Nanobody design against large ribosomal subunit protein bL12

Target, bacterial large ribosomal subunit protein bL12: MTKDQIIEAIKGMTVLELNELVKACEEEFGVSAAAPVMMGGAPGAAAAPVEEKTEFDVVLASAGAEKIKVIKVVRELTGLGLKEAKDLVDGAPKTLKEGVSKQEAEEIKAKLTEVGASVEVK

Starting nanobody, numbered sequentially along the chain: EVKLVESGGGLVQPGGSLRLSCAASGSTSSIAIMGWYRQTPGKQRDLVADIYDDGDTNYGDSVKGRFTISRDNTKNTVYLQMNSLKPEDTAVYYCYGLTEAFREYWGQGTQVTVSS

Predicted complex (target, then binder):
């Protein structure tokens, strides 16, 4: 398949279809989430994998001493009911959010750290 | 040890009102959060409302605007004012408490029946 054939296929795609193609390429080539795949026309120099992550998981590593305050923040972030949030905090380490931006992950970490929790951004 | 005792359940017509009370007794641990869950046969318990010791409240979507939770910290008692009751509100209502020591407690439940 020539690069011209690939370019023509991309021109016919909706944004949703292109996004799915990008995800499939990420899985096939083993690149981590945010590495864009440059299709045709793009200079080959952009083919170098981007090592920087653009999606992050936020893990509640420990709740610390102020567990009730942590529950409030967890409920605000997740929308969980009281019992569900209590069980999540009790079961730390637990993932709170997956696939969020670095900015969002750092905001979550800041809120939880303010109430005494330990948070990992991965 | 904390013991939760509900009162105020009963039979009421659609559009009516009831007030549930739940008093906590026992050990001196502060109850940080008190609230109400409800359960219909064959279903899981659903959050109705809860209230923190600082007065912050949360409500389930189906009761927002109709139910009001309040709390008397000196009596360790939570109240649920239920207005504009619907047949869908028919359930066993359970008092729930969570202490500062992170211990949870459940009441025995009180039946609320909304039927014409």
């Amino acid at each position: 398949m020539t690069k011209d054939q690939i370019i023509e296929a991309i021109k016919g795609m909706t944004v949703l279809e292109l996004n799915e193609l990008v995800k499939a390429c990420e899985e096939e080539f083993g690149v981590s989430a945010a590495a864009p795949v440059m299709m045709g026309g793009a200079p080959g120099a952009a083919a170098a994998p981007v090592e920087e992550k653009t999606e992050f998981d936020v893990v509640l590593a420990s709740a610390g001493a102020e567990k009730i305050k942590v529950i409030k923040v967890v409920r605000e972030l997740t929308g969980l009911g009281l019992k569900e949030a209590k069980d999540l905090v009790d079961g730390a380490p637990k993932t709170l959010k997956e696939g969020v931006s670095k900015q969002e992950a750092e905001e979550i970490k800041a809120k939880l750290t303010e109430v005494g929790a330990s948070v990992e951004v991965k | 040890e904390v013991k939760l005792v509900e009162s105020g359940g009963g039979l009421v017509q659609p559009g009516g009102s009831l007030r549930l009370s739940c008093a906590a007794s026992g050990s001196t641990s502060s109850i940080a959060i008190m609230g109400w869950y409800r359960q219909t046969p064959g279903k899981q318990r659903d959050l109705v409302a809860d209230i923190y010791d600082d007065g912050d409240t949360n409500y389930g979507d189906s009761v927002k605007g109709r139910f009001t939770i309040s709390r008397d910290n000196t009596k360790n008692t939570v109240y649920l004012q239920m207005n504009s009751l619907k047949p869908e509100d028919t359930a066993v209502y359970y008092c729930y408490g969570l202490t500062e020591a992170f211990r949870e407690y459940w009441g025995q439940g009180t039946q609320v029946t909304v039927s014409s």

None of these binders has been made or assayed, so every structure and every effect on binding is a prediction.

Step 1. Y52W, in the binder's CDR2, is predicted to be harmful. The tyrosine lies against target I68 and K72 and hydrogen bonds to target R75. Tryptophan keeps I68 and K72 and reaches target I71, but loses touch with R75, while binder I33 comes away from I68. The larger ring may fit this helical surface less well. The starting design remains the best design so far.

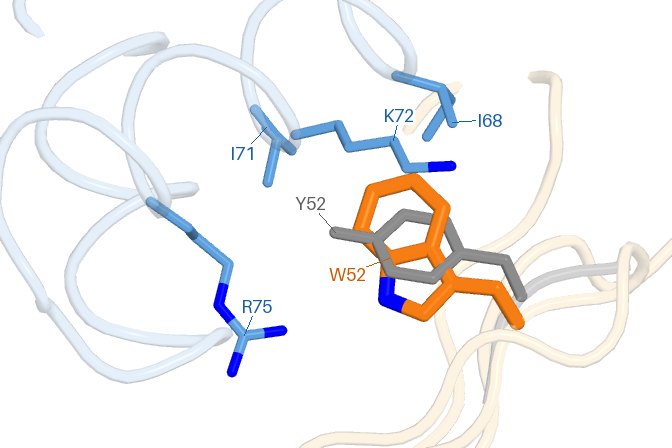
Y52W beside target I68, I71, K72 and R75, with the old side chain in gray, the new one in orange and target residues in blue. In every panel, a dashed line is a polar contact in that particular model; the discussion ignores those that don't recur across predictions.

Step 2. Y52L in CDR2 and F102Y in CDR3 leave the design about as likely to bind, by the model. Leucine rests on target K72 and R75 without the hydrogen bond. Y102 keeps most of the phenylalanine's packing, giving up target V89 and adding a hydrogen bond to target D90. Binder Y37 gains a hydrogen bond to target E84, but binder D54 and D56 lose their salt bridges to K72. Gains and losses may cancel, and neither substitution is kept.

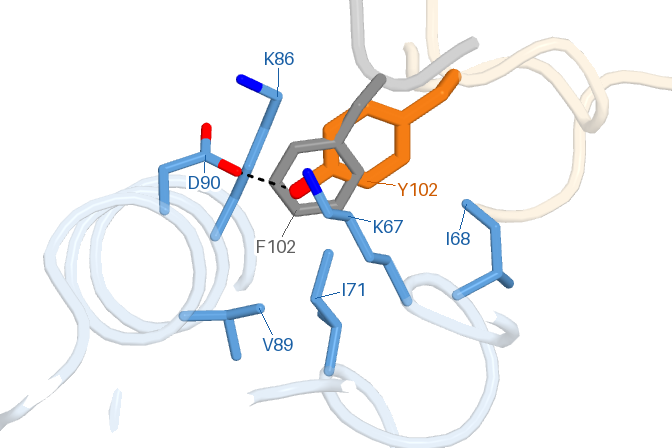
F102Y among target K67, I68, I71, K86, V89 and D90.

Step 3. With F102L and E104D, both in CDR3, the design is more likely to bind, by the model. Leucine covers less than the ring, keeping only target K67 and D90. E104 forms a salt bridge with target K83 but sits near the like charge of target D87; the shorter D104 avoids that neighbor and pairs with both K83 and target K86. Better charge placement plausibly outweighs the lost packing, though the two effects are not separated. Both substitutions are carried forward.

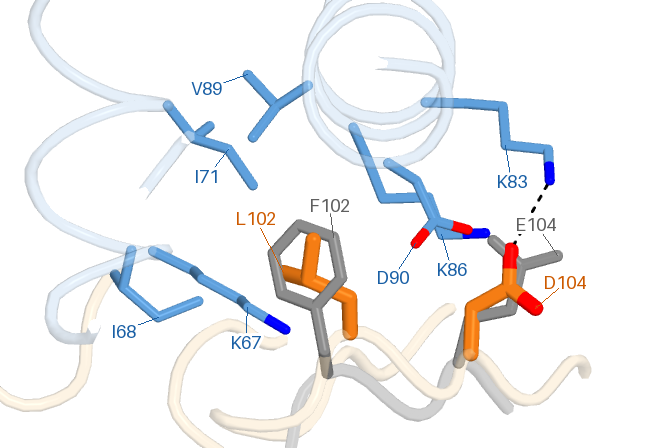
F102L and E104D with target K67, I68, I71, K83, K86, V89 and D90.

Step 4. The CDR3 pair L98F and L102Y is predicted to be harmless, with no clear gain. F98 adds target I68 to the leucine's contact with target K86. Y102 spreads onto target I68, I71 and K86 and hydrogen bonds to target D90. Losses elsewhere may offset this: binder I33 leaves I68, binder D50 leaves target L82, and binder Y37 loses its hydrogen bond to the backbone of target K83. The step 3 design stays.

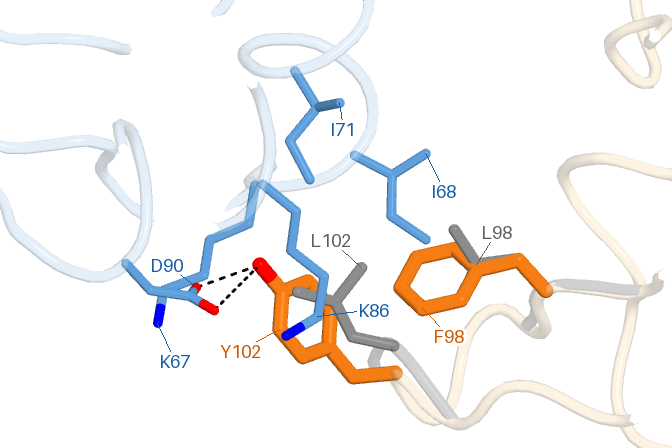
L102Y and L98F near target K67, I68, I71, K86 and D90, with the old binder laid onto the new pose.

Step 5. I33L in CDR1 and L98R in CDR3 make the design far less likely to bind, by the model. Beforehand, I33 touches target I68 and L82, and L98 lies along target K86. The variant cannot be placed reliably on the target, so its contacts are unknown. An arginine next to K86 could be repelled, but the effect of I33L is not separated from it. Both are dropped.

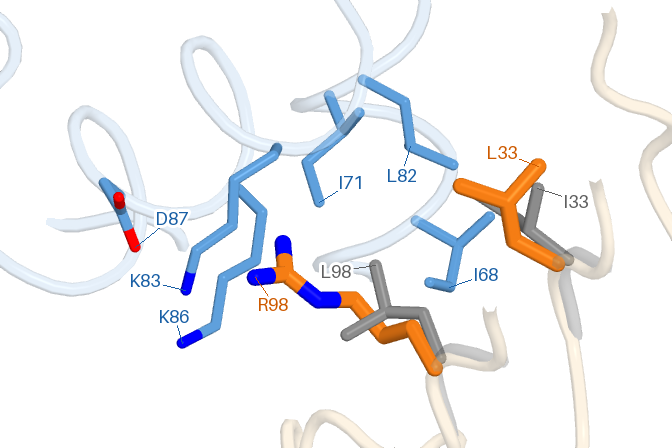
L98R and I33L near target I68, L82, K83 and K86, with the variant laid onto the earlier design's pose.

Step 6. Combining I33L in CDR1 with D56E in CDR2 is predicted to be harmful. L33 holds target L82 but lets go of target I68, which binder L98 and L102 now touch. E56 preserves the salt bridge to target K72. Further off, binder Y37 and Y96 lose their contacts with target K83, and binder D50 loses L82. These conservative substitutions seem to shift how the binder sits, and neither is kept.

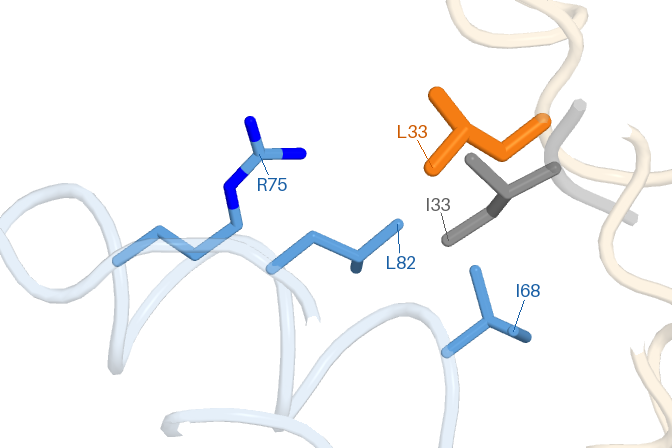
I33L with target I68, R75 and L82.

Step 7. I33Y, D56A, N58Q and E100W, spread over all three CDRs, give a design that is less likely to bind, by the model. Y33 adds contact with target K72 and a hydrogen bond to the backbone of target I68. Q58 hydrogen bonds to target R75 and the backbone of target G79, and W100 touches I68 as the glutamate does. A56 gives up the K72 salt bridge, binder Y52 leaves I68, and binder L102 leaves target D90. With so much gained as well as lost, the contacts do not clearly explain the result. The set is discarded.

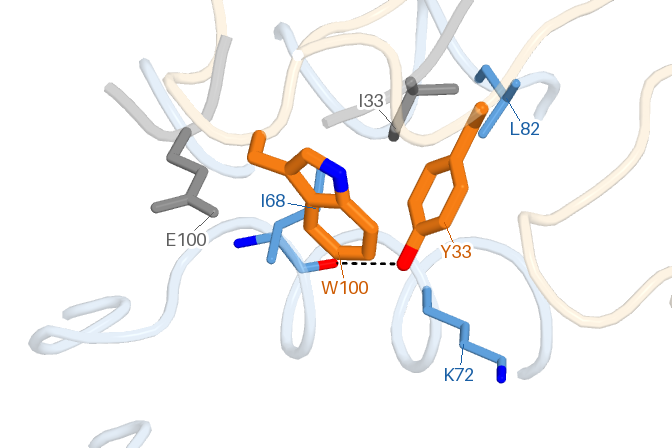
I33Y and E100W beside target I68, K72 and L82.

Step 8. In CDR3, L98Q and E100M are predicted to be very harmful together. Where leucine rests on target K86, glutamine only grazes it and the nearby target I68, I71 and L82. M100 keeps the contact with I68. Binder Y37, D50 and N58 lose contacts with target K83, L82 and R75, respectively. A polar amide probably suits this largely nonpolar patch poorly, although M100 may contribute. Neither is kept.

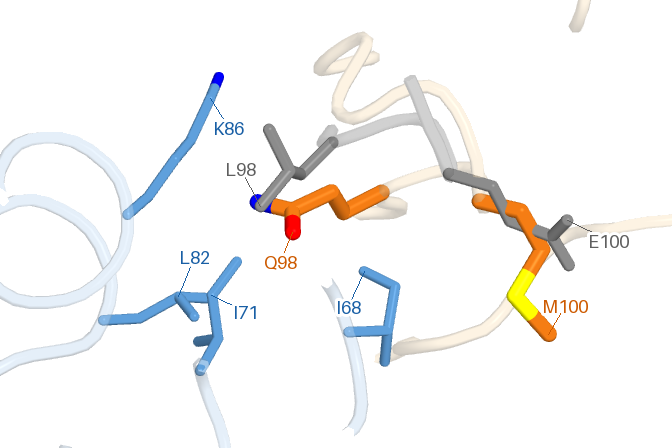
L98Q and E100M with target I68, I71, L82 and K86.

Step 9. D54Y in CDR2, with Y96W, L102Y and D104N in CDR3, leaves the design much less likely to bind, by the model. No dependable complex emerges. The substitutions remove the charges that pair D54 with target K72 and D104 with target K83 and K86. They also enlarge the side chains facing target L82 and K83 (position 96) and target K67 and D90 (position 102). Lost charge, crowding or both could be responsible, and all four are dropped.

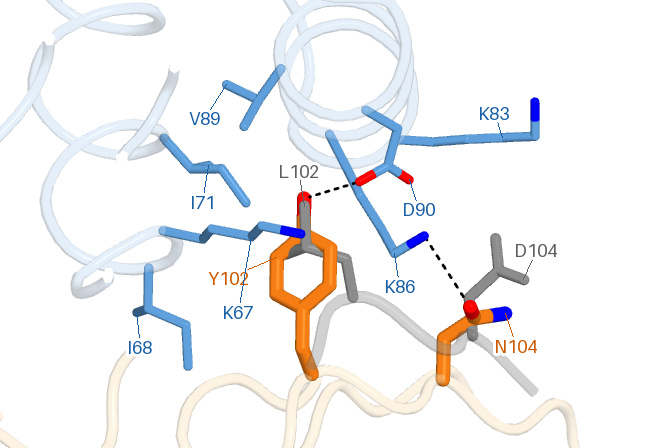
L102Y and D104N with target K67, I68, I71, K83, K86, V89 and D90.

Step 10. Y52R alone, in CDR2, is predicted to be strongly harmful. The tyrosine sits among target I68, K72 and R75, whereas the arginine variant has no trustworthy placement. A likely reason is that it brings a positive charge between two basic target residues while removing the ring that lies against them. Y52 stays.

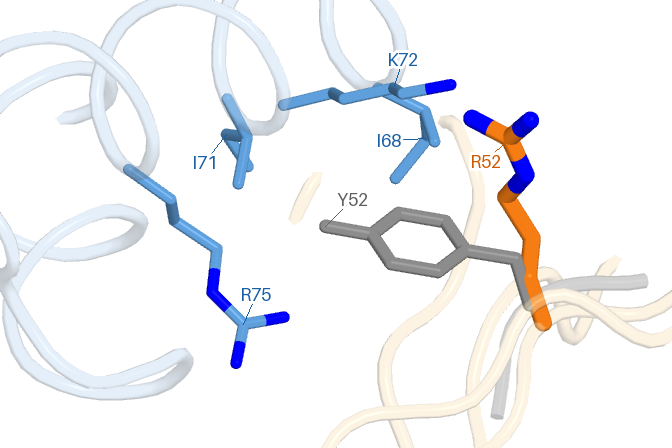
Y52R beside target I68, I71, K72 and R75.

Step 11. With D104N in CDR3, the design is less likely to bind, by the model. Asparagine is nearly the same size as aspartate but neutral, and the salt bridges to target K83 and K86 give way to a faint contact with K86. Binder Y96 also leaves K83, and binder E100 leaves target I68. This single substitution suggests that the negative charge itself matters, and D104 is retained.

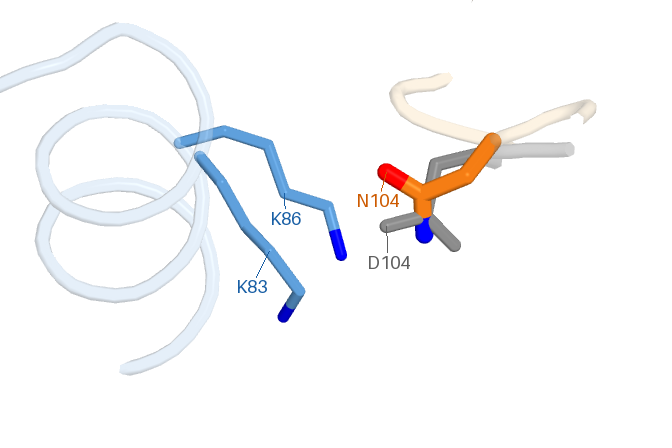
D104N with target K83 and K86.

Step 12. A32R in CDR1, Y52F in CDR2, and L98N and D104P in CDR3 are predicted to be very harmful as a group. The new contacts are unknown because the modelled complex is unreliable. Arginine replaces a small side chain against target I68, phenylalanine lacks the hydroxyl for target R75, asparagine puts a polar group where leucine meets target K86, and proline cannot form salt bridges with target K83 and K86. Any of these could contribute, and none is kept.

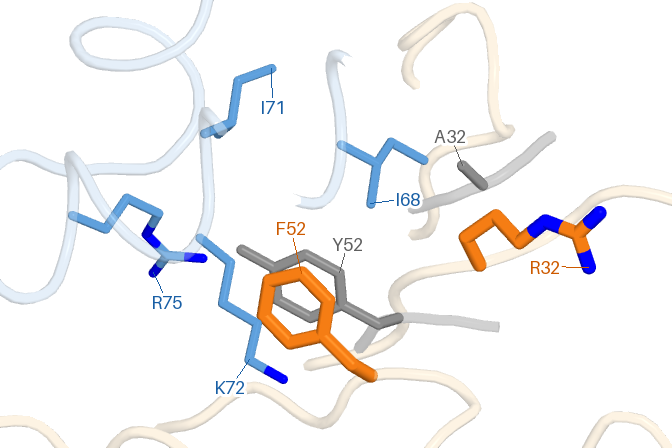
Y52F and A32R near target I68, I71, K72 and R75.

Step 13. L98F and L102N in CDR3 make the design far less likely to bind, by the model. F98 touches target I68, L82 and K86, while N102 trades the leucine's contacts with target K67 and D90 for K86 alone. The losses elsewhere match those in step 4, whose variant differs only in having tyrosine at 102. Alongside F98, then, position 102 makes the difference, probably because a small polar side chain covers too little of the target. Both substitutions are dropped.

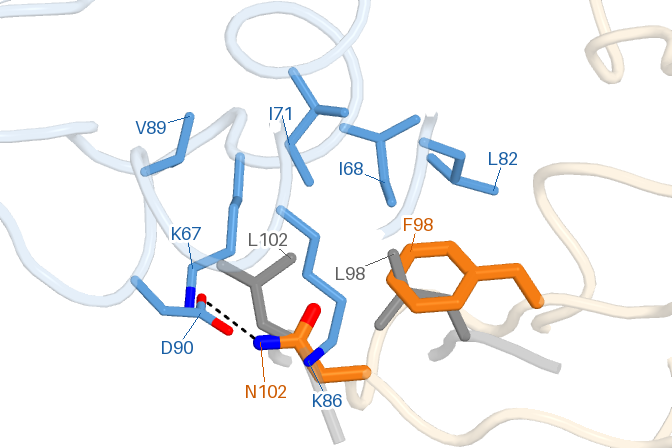
L102N and L98F among target K67, I68, I71, L82, K86, V89 and D90.

Step 14. The CDR3 substitution L98S is predicted to be harmful. Serine hydrogen bonds to target K86 in place of the leucine's packing, and binder Y96 also bonds to that lysine. However, Y96 and binder Y37 lose their hold on target K83, and binder D50 leaves target L82. Hydrogen bonds apparently do not make up for nonpolar bulk here. The step 3 design is still the best design so far.

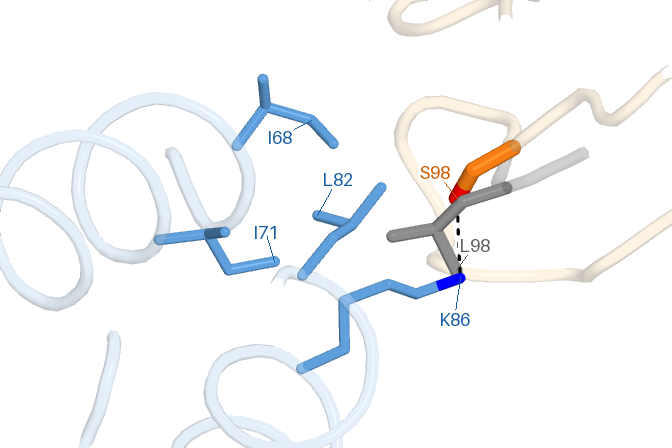
L98S with target I68, I71, L82 and K86.

Step 15. L98I, at the same position, is predicted to be helpful. Isoleucine keeps target K86 and also reaches target L82. Binder L102 gains target V89 and a hydrogen bond from its own backbone to K86, and binder D104 settles against K86, although binder E100 slips from target I68. Branching closer to the backbone seems to fit this patch better while keeping it nonpolar. L98I joins F102L and E104D in the best design so far.

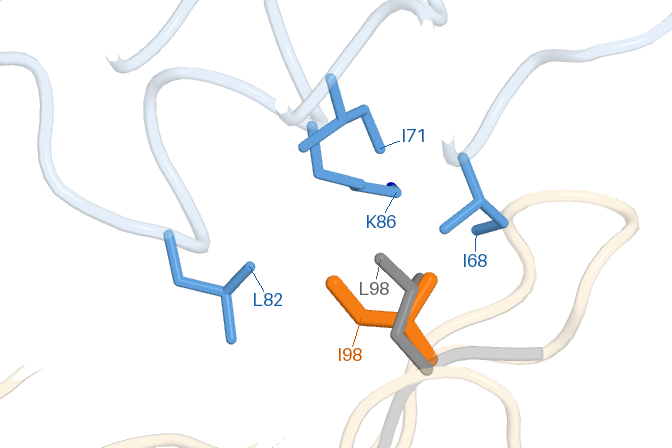
L98I with target I68, I71, L82 and K86.

Step 16. A32I in CDR1, Y52N and D56E in CDR2, and I98E in CDR3 yield a design far less likely to bind, by the model. Its position on the target is too uncertain to read contacts from. The old side chains meet target I68 (A32), target I68, K72 and R75 (Y52), target K72 (D56), and target L82 and K86 (I98). Losing nonpolar surface at 52 and 98 is a plausible cause, but no substitution is isolated. None is carried forward.

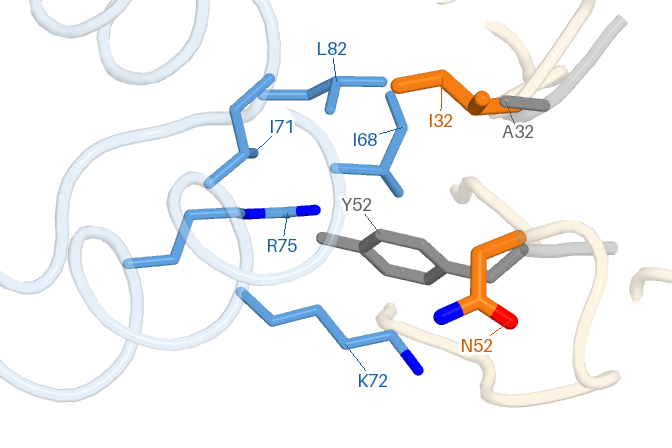
Y52N and A32I near target I68, I71, K72, R75 and L82, with the variant laid onto the earlier design's pose.

Step 17. E100W in CDR3 leaves the design about as likely to bind, by the model. The glutamate only brushes target K67 and I68, and tryptophan makes fuller contact with I68 without changing the other contacts. Position 100 probably lies at the rim of the interface, where extra bulk adds little. The step 15 design stays.

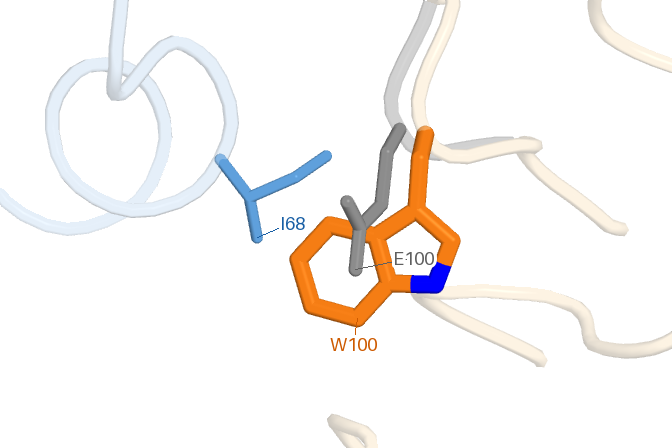
E100W beside target I68.

Step 18. S30G in CDR1, D56K in CDR2, and E100I and L102F in CDR3 are together predicted to be helpful. The restored F102 adds target I68, I71 and K86 to the leucine's packing on target K67, V89 and D90, and keeps the backbone hydrogen bond to K86. Position 30 has no lasting contact before or after, I100 only grazes I68, and K56 trades the salt bridge with target K72 for a faint contact with target E76. Binder Y37 gains hydrogen bonds to target E84 and the backbone of target L82, while binder I33 and Y52 leave I68 and binder D54 loses K72. The ring's wider coverage may drive the gain, but it is not tested alone. All four are kept.

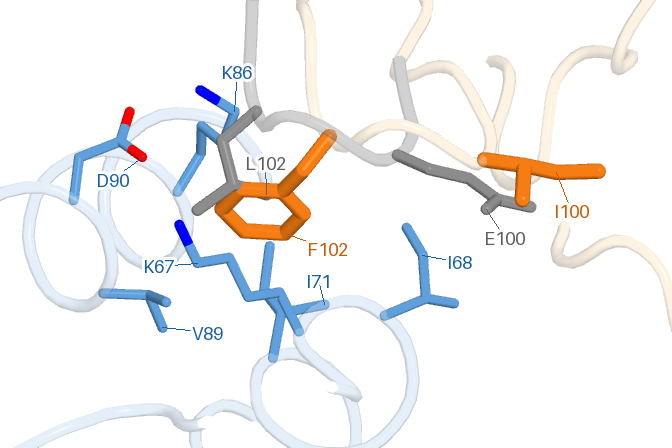
L102F and E100I among target K67, I68, I71, K86, V89 and D90.

The best design overall comes from step 18: EVKLVESGGGLVQPGGSLRLSCAASGSTSGIAIMGWYRQTPGKQRDLVADIYDDGKTNYGDSVKGRFTISRDNTKNTVYLQMNSLKPEDTAVYYCYGITIAFRDYWGQGTQVTVSS

It differs from the start by S30G, D56K, L98I, E100I and E104D. By the model, it is far more likely to bind than the starting design, and its interface is predicted with confidence.

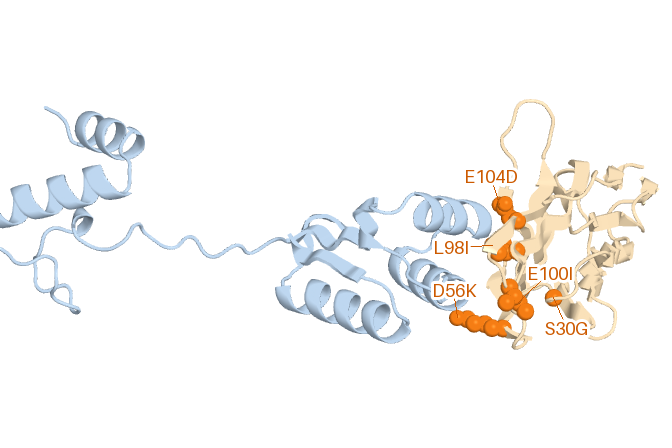
The whole final complex, with the target in pale blue, the binder in pale orange and the side chains that differ from the start as orange spheres.

The predictions favor a binder that covers the nonpolar patch of target I68, I71, L82 and V89 and meets the surrounding basic residues with acids. In CDR3, position 98 does best with isoleucine, against target L82 and K86. Position 102 suits a sizeable hydrophobic or aromatic side chain, with phenylalanine giving the widest coverage and leucine and tyrosine also workable. Position 104 favors a negative charge, and aspartate reaches both target K83 and K86.

Elsewhere in the final binder, Y52 lies on target K72 and hydrogen bonds to target R75, while binder D50 and D53 form salt bridges with R75 and K72, respectively. Binder A32 touches target I68, and binder N58 rests on R75. Binder I33, Y37, Y96 and W106 hold the target stretch from L82 to E84. Positions 56 and 100 appear more permissive.

The predictions disfavor tryptophan or arginine at 52, serine at 98, and asparagine at 102 or 104. Other polar or charged residues at 98, and replacements for I33, also look best avoided, though they appear only in combinations. Added hydrogen bonds or bulk bring no predicted gain in the variants where the binder loosens its hold on target L82 and K83.